Interviewer: How does a binder grip a largely helical patch where a few hydrophobic side chains sit among charges and amides? That is the problem posed by this site on 5-carboxymethyl-2-hydroxymuconate Delta-isomerase from Campylobacterales.

The target sequence is: MPHCIIEYSKDLSQNLDKKILMKNVFDACMQINLFNKKDIKVRMKSYEYFLSGGLEKNFIHINIKILSGRSIDEKKLLAQNVLKEVNNDSFSDISISVEVNDMNKEIYSKIVKS

The starting minibinder, 89 residues long, is: HEEEEEQEEYRRFYREMLRQIVELNERYIGLNSKEIRRLWRLFLKLLREYREYFEGDDEDNEEFLERIRREMEEVLRLLREAAEAEANQ

Computed backbone of the complex, before any changes:
Amino acid sequence: MPHCIIEYSKDLSQNLDKKILMKNVFDACMQINLFNKKDIKVRMKSYEYFLSGGLEKNFIHINIKILSGRSIDEKKLLAQNVLKEVNNDSFSDISISVEVNDMNKEIYSKIVKS
Amino acid sequence: HEEEEEQEEYRRFYREMLRQIVELNERYIGLNSKEIRRLWRLFLKLLREYREYFEGDDEDNEEFLERIRREMEEVLRLLREAAEAEANQ
């Protein structure tokens, strides 16, 4: 972990470079230097039905799940950096948001098989 | 105990720089010009290098740490100026 979950409106799919978006999120996590590269996981899920502000406006929402123990400012910096690296001049009429959520490290389990 | 006081000083500076960059970005959220991104990334690099140095096993090098502190403060100043200039347009 971190587990980075990118949720987006399906209408974006025609013009969204998903691989670049995932790479930008990955790179933003690396730039913060709070995580080992091999622990960063990024994935995407589209939503066919959506409203934003009562309209069918496009959105990208990124939930970054990290182990507990980081300071509020460190988590804010992570969210800010991810937003800054994802924001693109080609986006218009869109909501882009990032949140960081703690996972309780005392009850998290992981195995890596190679 | 002198090493503990130095470590606390390093951590205090780190926390202050972190607080300031977070506050700056909250004030000017949405500004993402090429110059702002360049300065932002540079600041993150310096912040990372500073933290790695005082958390590592490296020998005490006050000259190196002082130079990094000055660089972080200078980059933060430049970033604030760039953000203010863009916000006034």
């Amino acid at each position: 972990m971190p587990h980075c979950i990118i949720e987006y409106s399906k209408d974006l799919s025609q013009n969204l470079d998903k691989k670049i978006l995932m790479k930008n999120v990955f790179d933003a996590c690396m730039q913060i230097n709070l995580f080992n590269k091999k622990d960063i996981k990024v994935r995407m899920k589209s939503y066919e039905y959506f409203l934003s502000g009562g309209l069918e406006k496009n959105f990208i929402h990124i939930n970054i799940k990290i182990l507990s123990g980081r300071s509020i400012d460190e988590k804010k910096l992570l969210a800010q950096n991810v937003l800054k690296e994802v924001n693109n001049d080609s986006f218009s009429d869109i909501s882009i948001s990032v949140e960081v959520n703690d996972m309780n490290k005392e009850i998290y389990s992981k195995i890596v098989k190679s | 105990h002198e090493e503990e006081e130095e470590q606390e000083e390093y951590r205090r500076f780190y926390r202050e720089m972190l607080r300031q960059i977070v506050e700056l970005n909250e004030r000017y959220i949405g500004l993402n010009s090429k110059e702002i991104r360049r300065l932002w990334r540079l600041f993150l690099k310096l912040l990372r290098e500073y933290r790695e140095y005082f958390e590592g096993d490296d020998e005490d090098n006050e000259e190196f740490l002082e130079r990094i502190r000055r660089e972080m403060e200078e980059v933060l100043r430049l970033l604030r100026e760039a953000a203010e200039a863009e916000a006034n347009q």

Designer: It has to cover exposed carbon while offering partners to the polar groups it takes out of water. Every structure and binding outcome here is computed, so read each as a prediction.

Interviewer: If the first round puts V22Y+E26Q+R51H into the binder, what do you anticipate?

Designer: A large predicted decline. In binder helix 1, Tyr22 loses valine's contact with target Leu77, and Gln26 gives up the salt bridge to target Lys76. His51, in helix 2, removes a positive charge near target Arg70, but any relief seems outweighed.

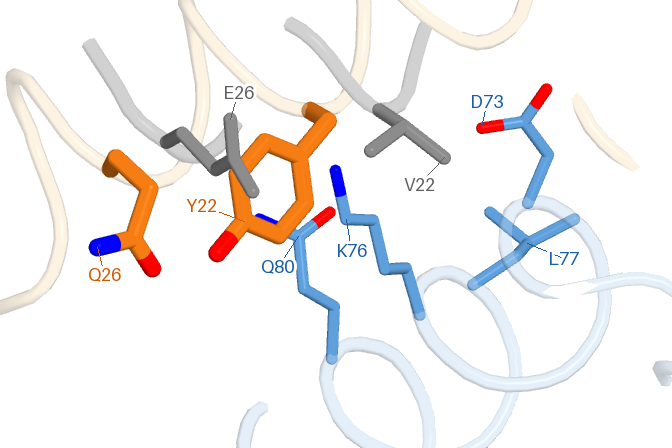
Binder edits V22Y+E26Q, with old side chains gray and new ones orange, beside target Asp73, Lys76, Leu77 and Gln80 in blue. Here and below, any dashes link polar atoms that lie close in one sampled model; the text follows the consensus of the predictions, so the two can differ.

Interviewer: Does L18K+N25Y+N32V retain, exceed or fall short of the starting design's binding?

Designer: It is predicted to fall far short. Binder Leu18 lay against target Asp73, Glu74 and Leu77, while both replaced asparagines hydrogen-bonded to target Lys84. The variant has no reliable placement, so its new contacts are unknown.

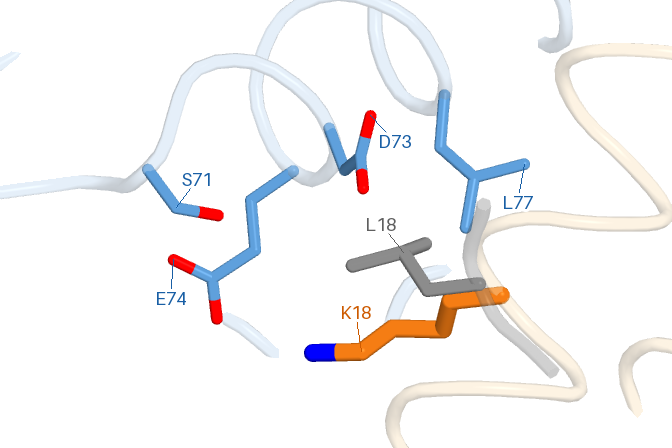
Binder edit L18K with target Ser71, Asp73, Glu74 and Leu77.

Interviewer: Should L18Y+L31Q+R41D+L44M be considered a downgrade?

Designer: Yes, a large predicted downgrade, again without a trustworthy pose. Binder Arg41 paired with target Glu85, which aspartate might repel. Three interface leucines also change, so the blame cannot be assigned.

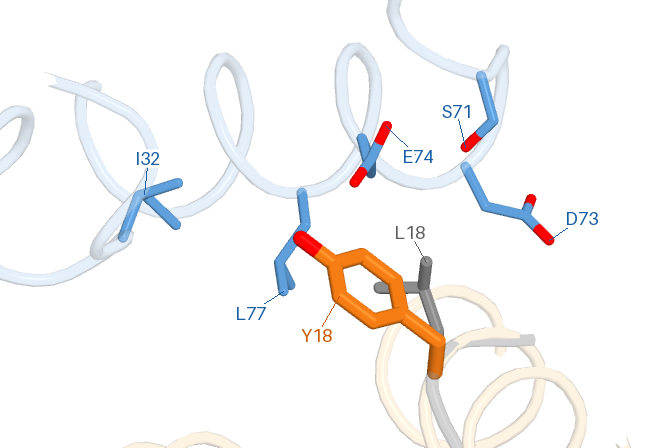
Binder edit L18Y with target Ile32, Asp73, Glu74 and Leu77.

Interviewer: Is I21N+I29L+I36M a stronger or weaker binder than the start?

Designer: Much weaker, as modelled. These positions lie at the interface's margins, yet binder Trp40 loses contact with target Gln80, and binder Leu44 with target Asn81. The isoleucines may help position the binder's helices.

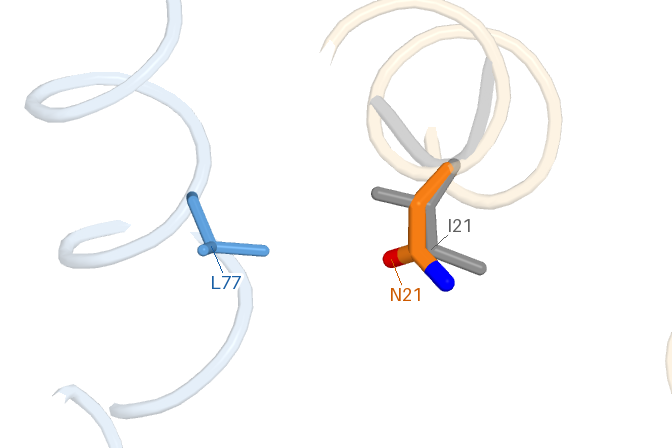
Binder edit I21N near target Leu77.

Interviewer: I'm deciding whether to order E9K+R48S+E62R. Does it bind better or worse?

Designer: Better, by prediction, and it becomes the best design so far. Ser48, in binder helix 2, rests against target Asn33 as arginine did, while binder positions 9 and 62 make no lasting target contact. The contacts don't explain the gain.

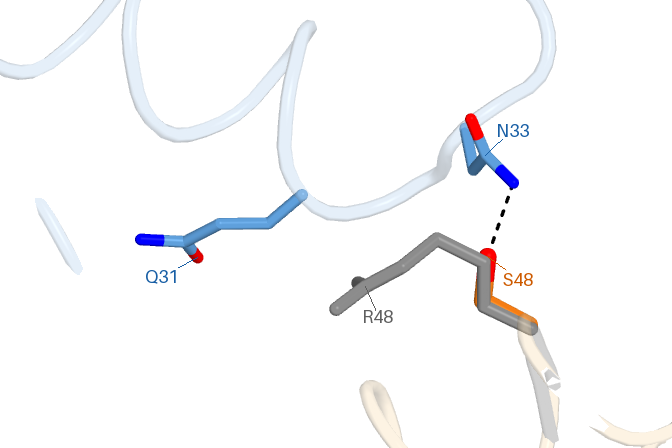
Binder edit R48S beside target Gln31 and Asn33.

Interviewer: Suppose someone adds L31I+N32D+L44A+S48P to that design. Is it an upgrade?

Designer: No, a large computed downgrade. The binder loop at 31 and 32 loses its hydrogen bonds to target Lys84, and its Asp32 sits near the likewise negative target Asp89. Binder Ala44 no longer reaches target Leu77 or Asn81, and proline may distort helix 2.

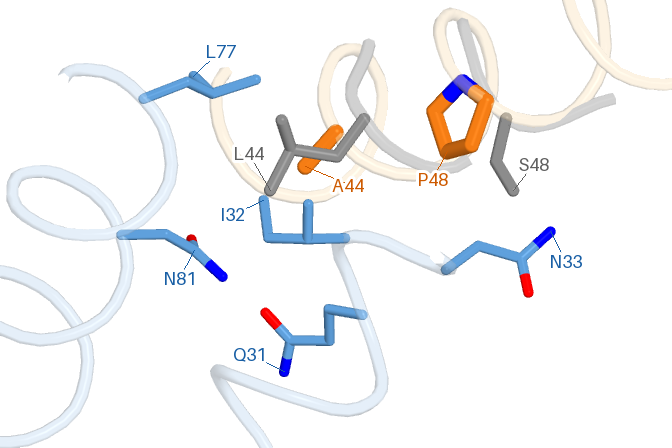
Binder edits S48P+L44A with target Gln31, Ile32, Asn33, Leu77 and Asn81.

Interviewer: What would you anticipate from E5P+K34R?

Designer: Essentially no predicted change. Neither binder position engages the target consistently, before or after, and the edits are not carried forward.

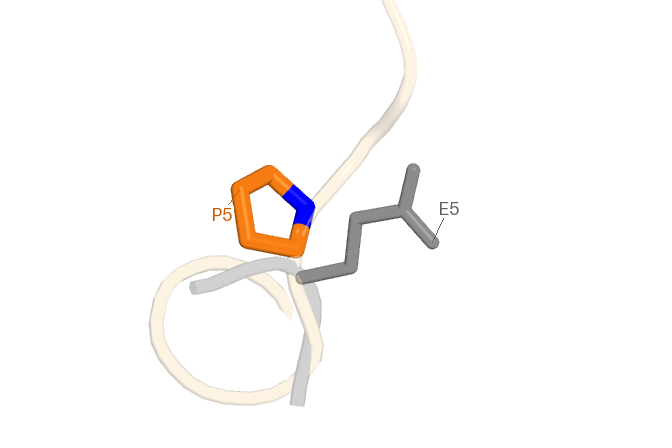
Binder edit E5P, with no target residue close enough to draw.

Interviewer: Does V22S+S48H match, exceed or fall short of the best design so far?

Designer: Its predicted binding falls short. Binder Ser22 adds a hydrogen bond to target Gln80 but leaves target Leu77, possibly a poor trade. Binder His48 still touches target Asn33, although binder Glu52 loses its hydrogen bond there.

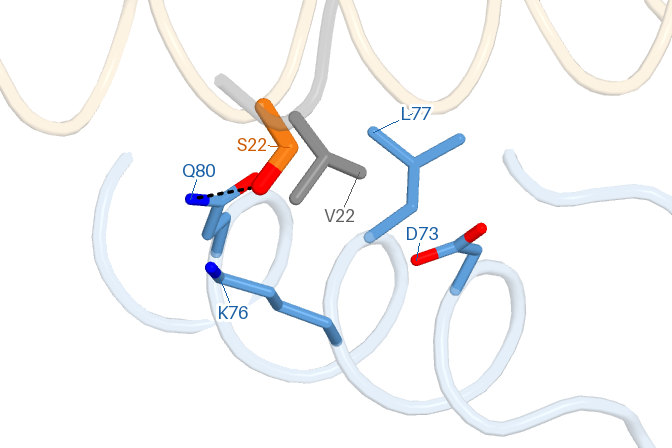
Binder edit V22S with target Asp73, Lys76, Leu77 and Gln80.

Interviewer: Would you call I29P+F54Y a downgrade?

Designer: No, a predicted upgrade, and both edits are kept. Binder Ile29 only grazed target Leu83, and neither new residue makes steady target contact. Binder Asn32 now leans on target Lys84, so proline may favorably stiffen their shared loop, but its effect cannot be separated from that of Tyr54.

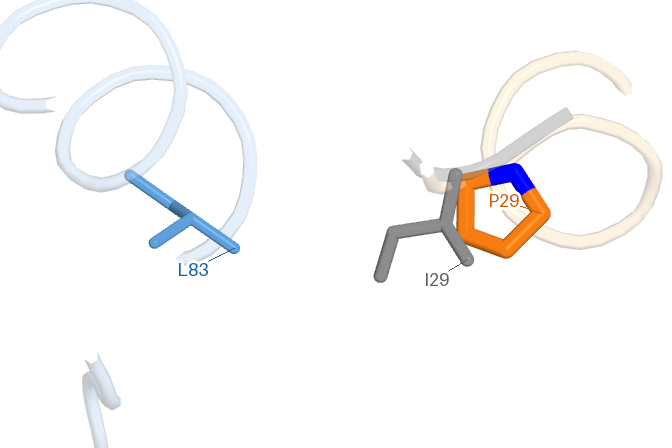
Binder edit I29P near target Leu83.

Interviewer: Is E26R+R51F stronger or weaker than this new best design?

Designer: Weaker, in the prediction. Binder Glu26 paired with target Lys76, and binder Arg51, though near target Arg70, paired with target Glu74. The replacements merely brush the surface, so the lost salt bridges are a plausible cause.

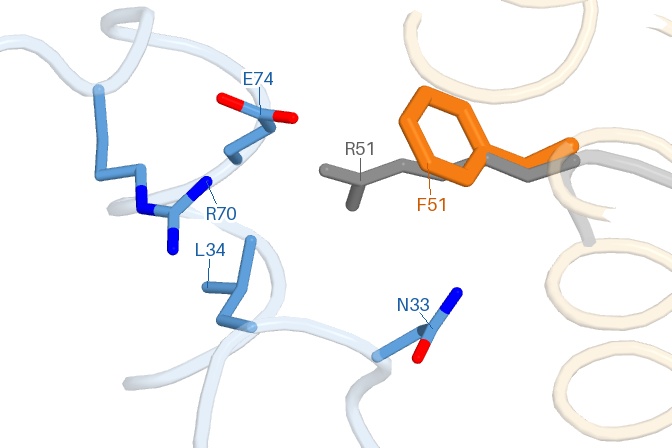
Binder edit R51F with target Asn33, Leu34, Arg70 and Glu74.

Interviewer: If I order N32K+R37H+L44N+L47W, should I expect better or worse binding?

Designer: Expect far worse, with no dependable pose. The edits replace binder Asn32, which bonded to the backbone of target Lys84, and binder Arg37, here paired with target Glu85. They also make binder position 44 polar, probably a poor match for target Leu77.

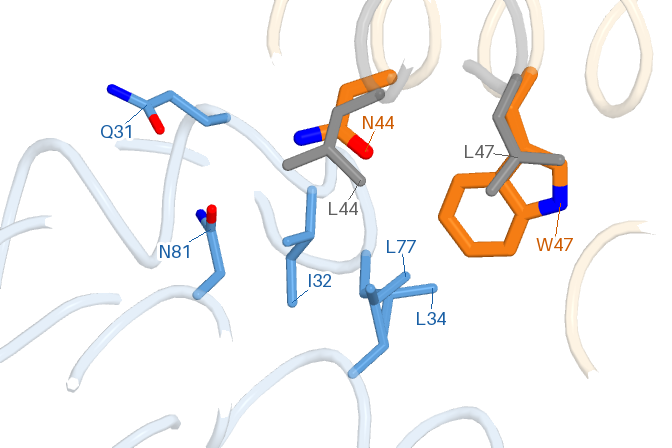
Binder edits L44N+L47W with target Gln31, Ile32, Leu34, Leu77 and Asn81.

Interviewer: Would swapping in L31F+L44F be an upgrade?

Designer: No, a steep predicted downgrade. Binder Phe31 keeps the backbone hydrogen bond to target Lys84, and binder Phe44 even adds contacts with target Gln31 and Ile32. However, binder Trp40 stops packing against target Asn81, suggesting that the ring at 44 crowds its neighbor.

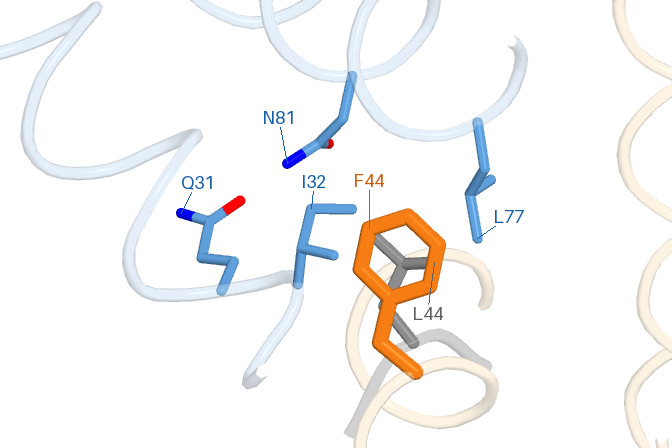
Binder edit L44F with target Gln31, Ile32, Leu77 and Asn81.

Interviewer: What outcome do you anticipate for Y14K+N25E+W40E?

Designer: A large decline in modelled binding. Both new glutamates form salt bridges with target Lys84, while binder position 14 stays peripheral. But tryptophan's coverage of target Leu77, Gln80 and Asn81 disappears, along with its hydrogen bond. Charge pairs competing with water probably cannot replace that broad ring.

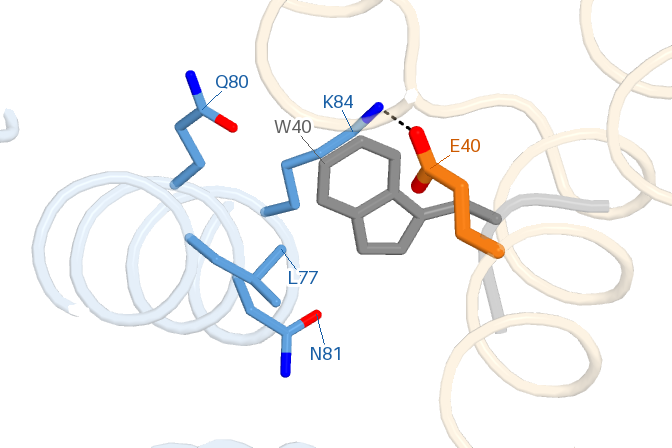
Binder edit W40E with target Leu77, Gln80, Asn81 and Lys84.

Interviewer: Does L18I+R19H+I68L+E71Q retain, exceed or fall short of the binding of the best design so far?

Designer: It is predicted to exceed it, and all four edits carry forward. Binder Ile18 preserves leucine's contacts, while binder His19 packs against and hydrogen-bonds to target Asp73, which arginine hardly reached. Binder Asn32 also gains a bond to the backbone of target Asn87. The helix 3 edits make no steady target contact. His19 is an attractive explanation, but it is never tested alone.

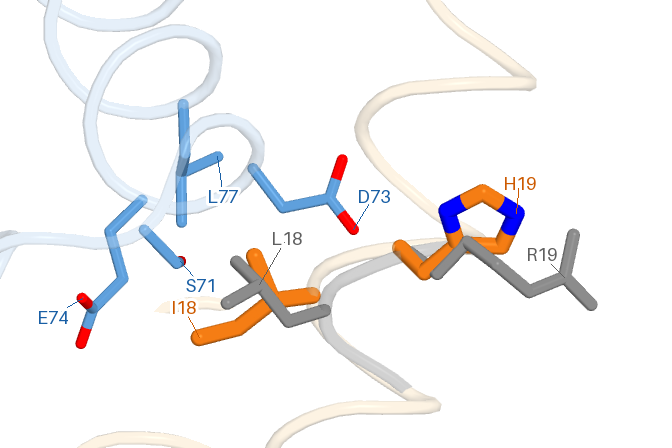
Binder edits L18I+R19H with target Ser71, Asp73, Glu74 and Leu77.

Interviewer: Should E26K+I36A+R37N+L44A count as a downgrade from there?

Designer: Yes, a large one by prediction. Binder Lys26 puts a positive charge beside target Lys76, where glutamate had formed a salt bridge. Binder Ala44 gives up target Ile32, Leu77 and Asn81, and binder Asn32 lets go of target Lys84.

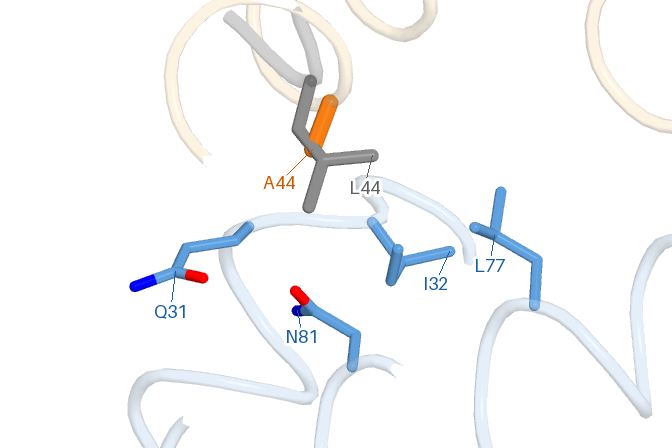
Binder edit L44A with target Gln31, Ile32, Leu77 and Asn81.

Interviewer: Is H19D+R41H+L44Y stronger or weaker?

Designer: Far weaker, as computed, and its placement is uncertain. Binder Asp19 might repel target Asp73, binder His41 probably cannot sustain the salt bridge to target Glu85, and tyrosine may fit leucine's space poorly.

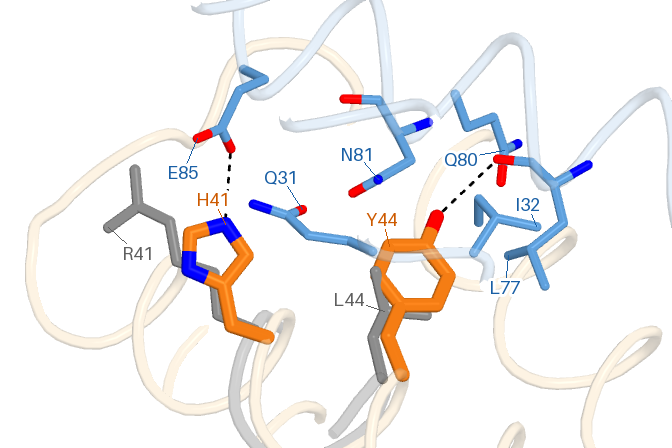
Binder edits L44Y+R41H with target Ile32, Leu77, Asn81 and Glu85.

Interviewer: I'm considering ordering V22Y+S48E. Better or worse?

Designer: Much worse in predicted binding. Binder Glu48 keeps serine's contacts with target Asn33, but binder Tyr22 loses target Leu77 and the backbone hydrogen bond to target Gln80. Binder His19 also parts from target Asp73, as though the bulky ring displaces helix 1.

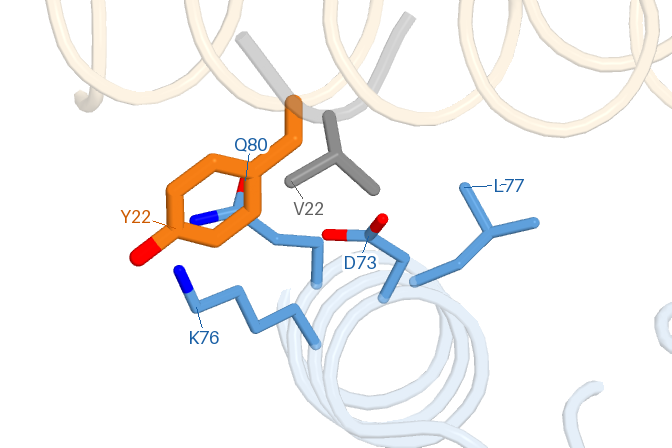
Binder edit V22Y with target Asp73, Lys76, Leu77 and Gln80.

Interviewer: Which design comes out best overall?

Designer: The one combining E9K+R48S+E62R, I29P+F54Y and L18I+R19H+I68L+E71Q. It is predicted to bind far better than the start, with a confidently modelled interface.

Its sequence is: HEEEEEQEKYRRFYREMIHQIVELNERYPGLNSKEIRRLWRLFLKLLSEYREYYEGDDEDNREFLERLRRQMEEVLRLLREAAEAEANQ

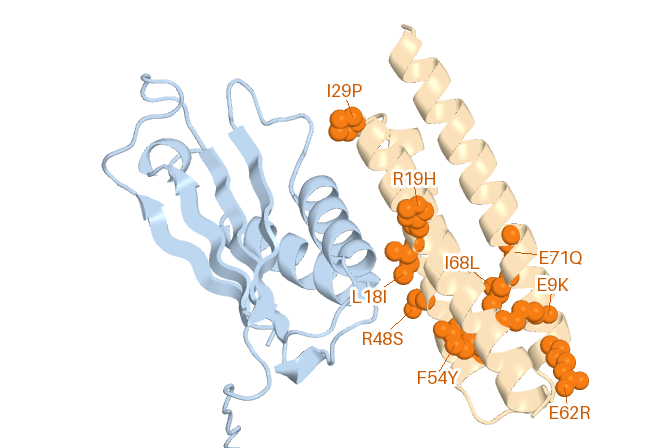
The final complex, with the target pale blue, the binder pale orange and side chains that differ from the start as orange spheres.

Interviewer: So what does this target want from a binder?

Designer: The predictions favor closely fitted hydrophobic side chains around target Leu77: binder leucine or isoleucine at 18, compact Val22, broad Trp40 and Leu44. Every variant replacing Val22 or Leu44 fares worse, whether the substitute is smaller or larger. Edits always come in groups, though, so these preferences are inferences.

Around that center, the predictions favor complementary charges, with binder Glu26 facing target Lys76 and binder Arg41 facing target Glu85. Hydrogen bonds complete the rim: binder His19 to target Asp73, binder Asn25, Asn32 and the Leu31 backbone to target Lys84, and binder Ser48, Arg51 and Glu52 to target Asn33.

In the binder, they argue against aromatic rings at 22 or 44, positive charge at 26, disrupting the loop's hydrogen bonds, and trading Trp40 for a salt bridge.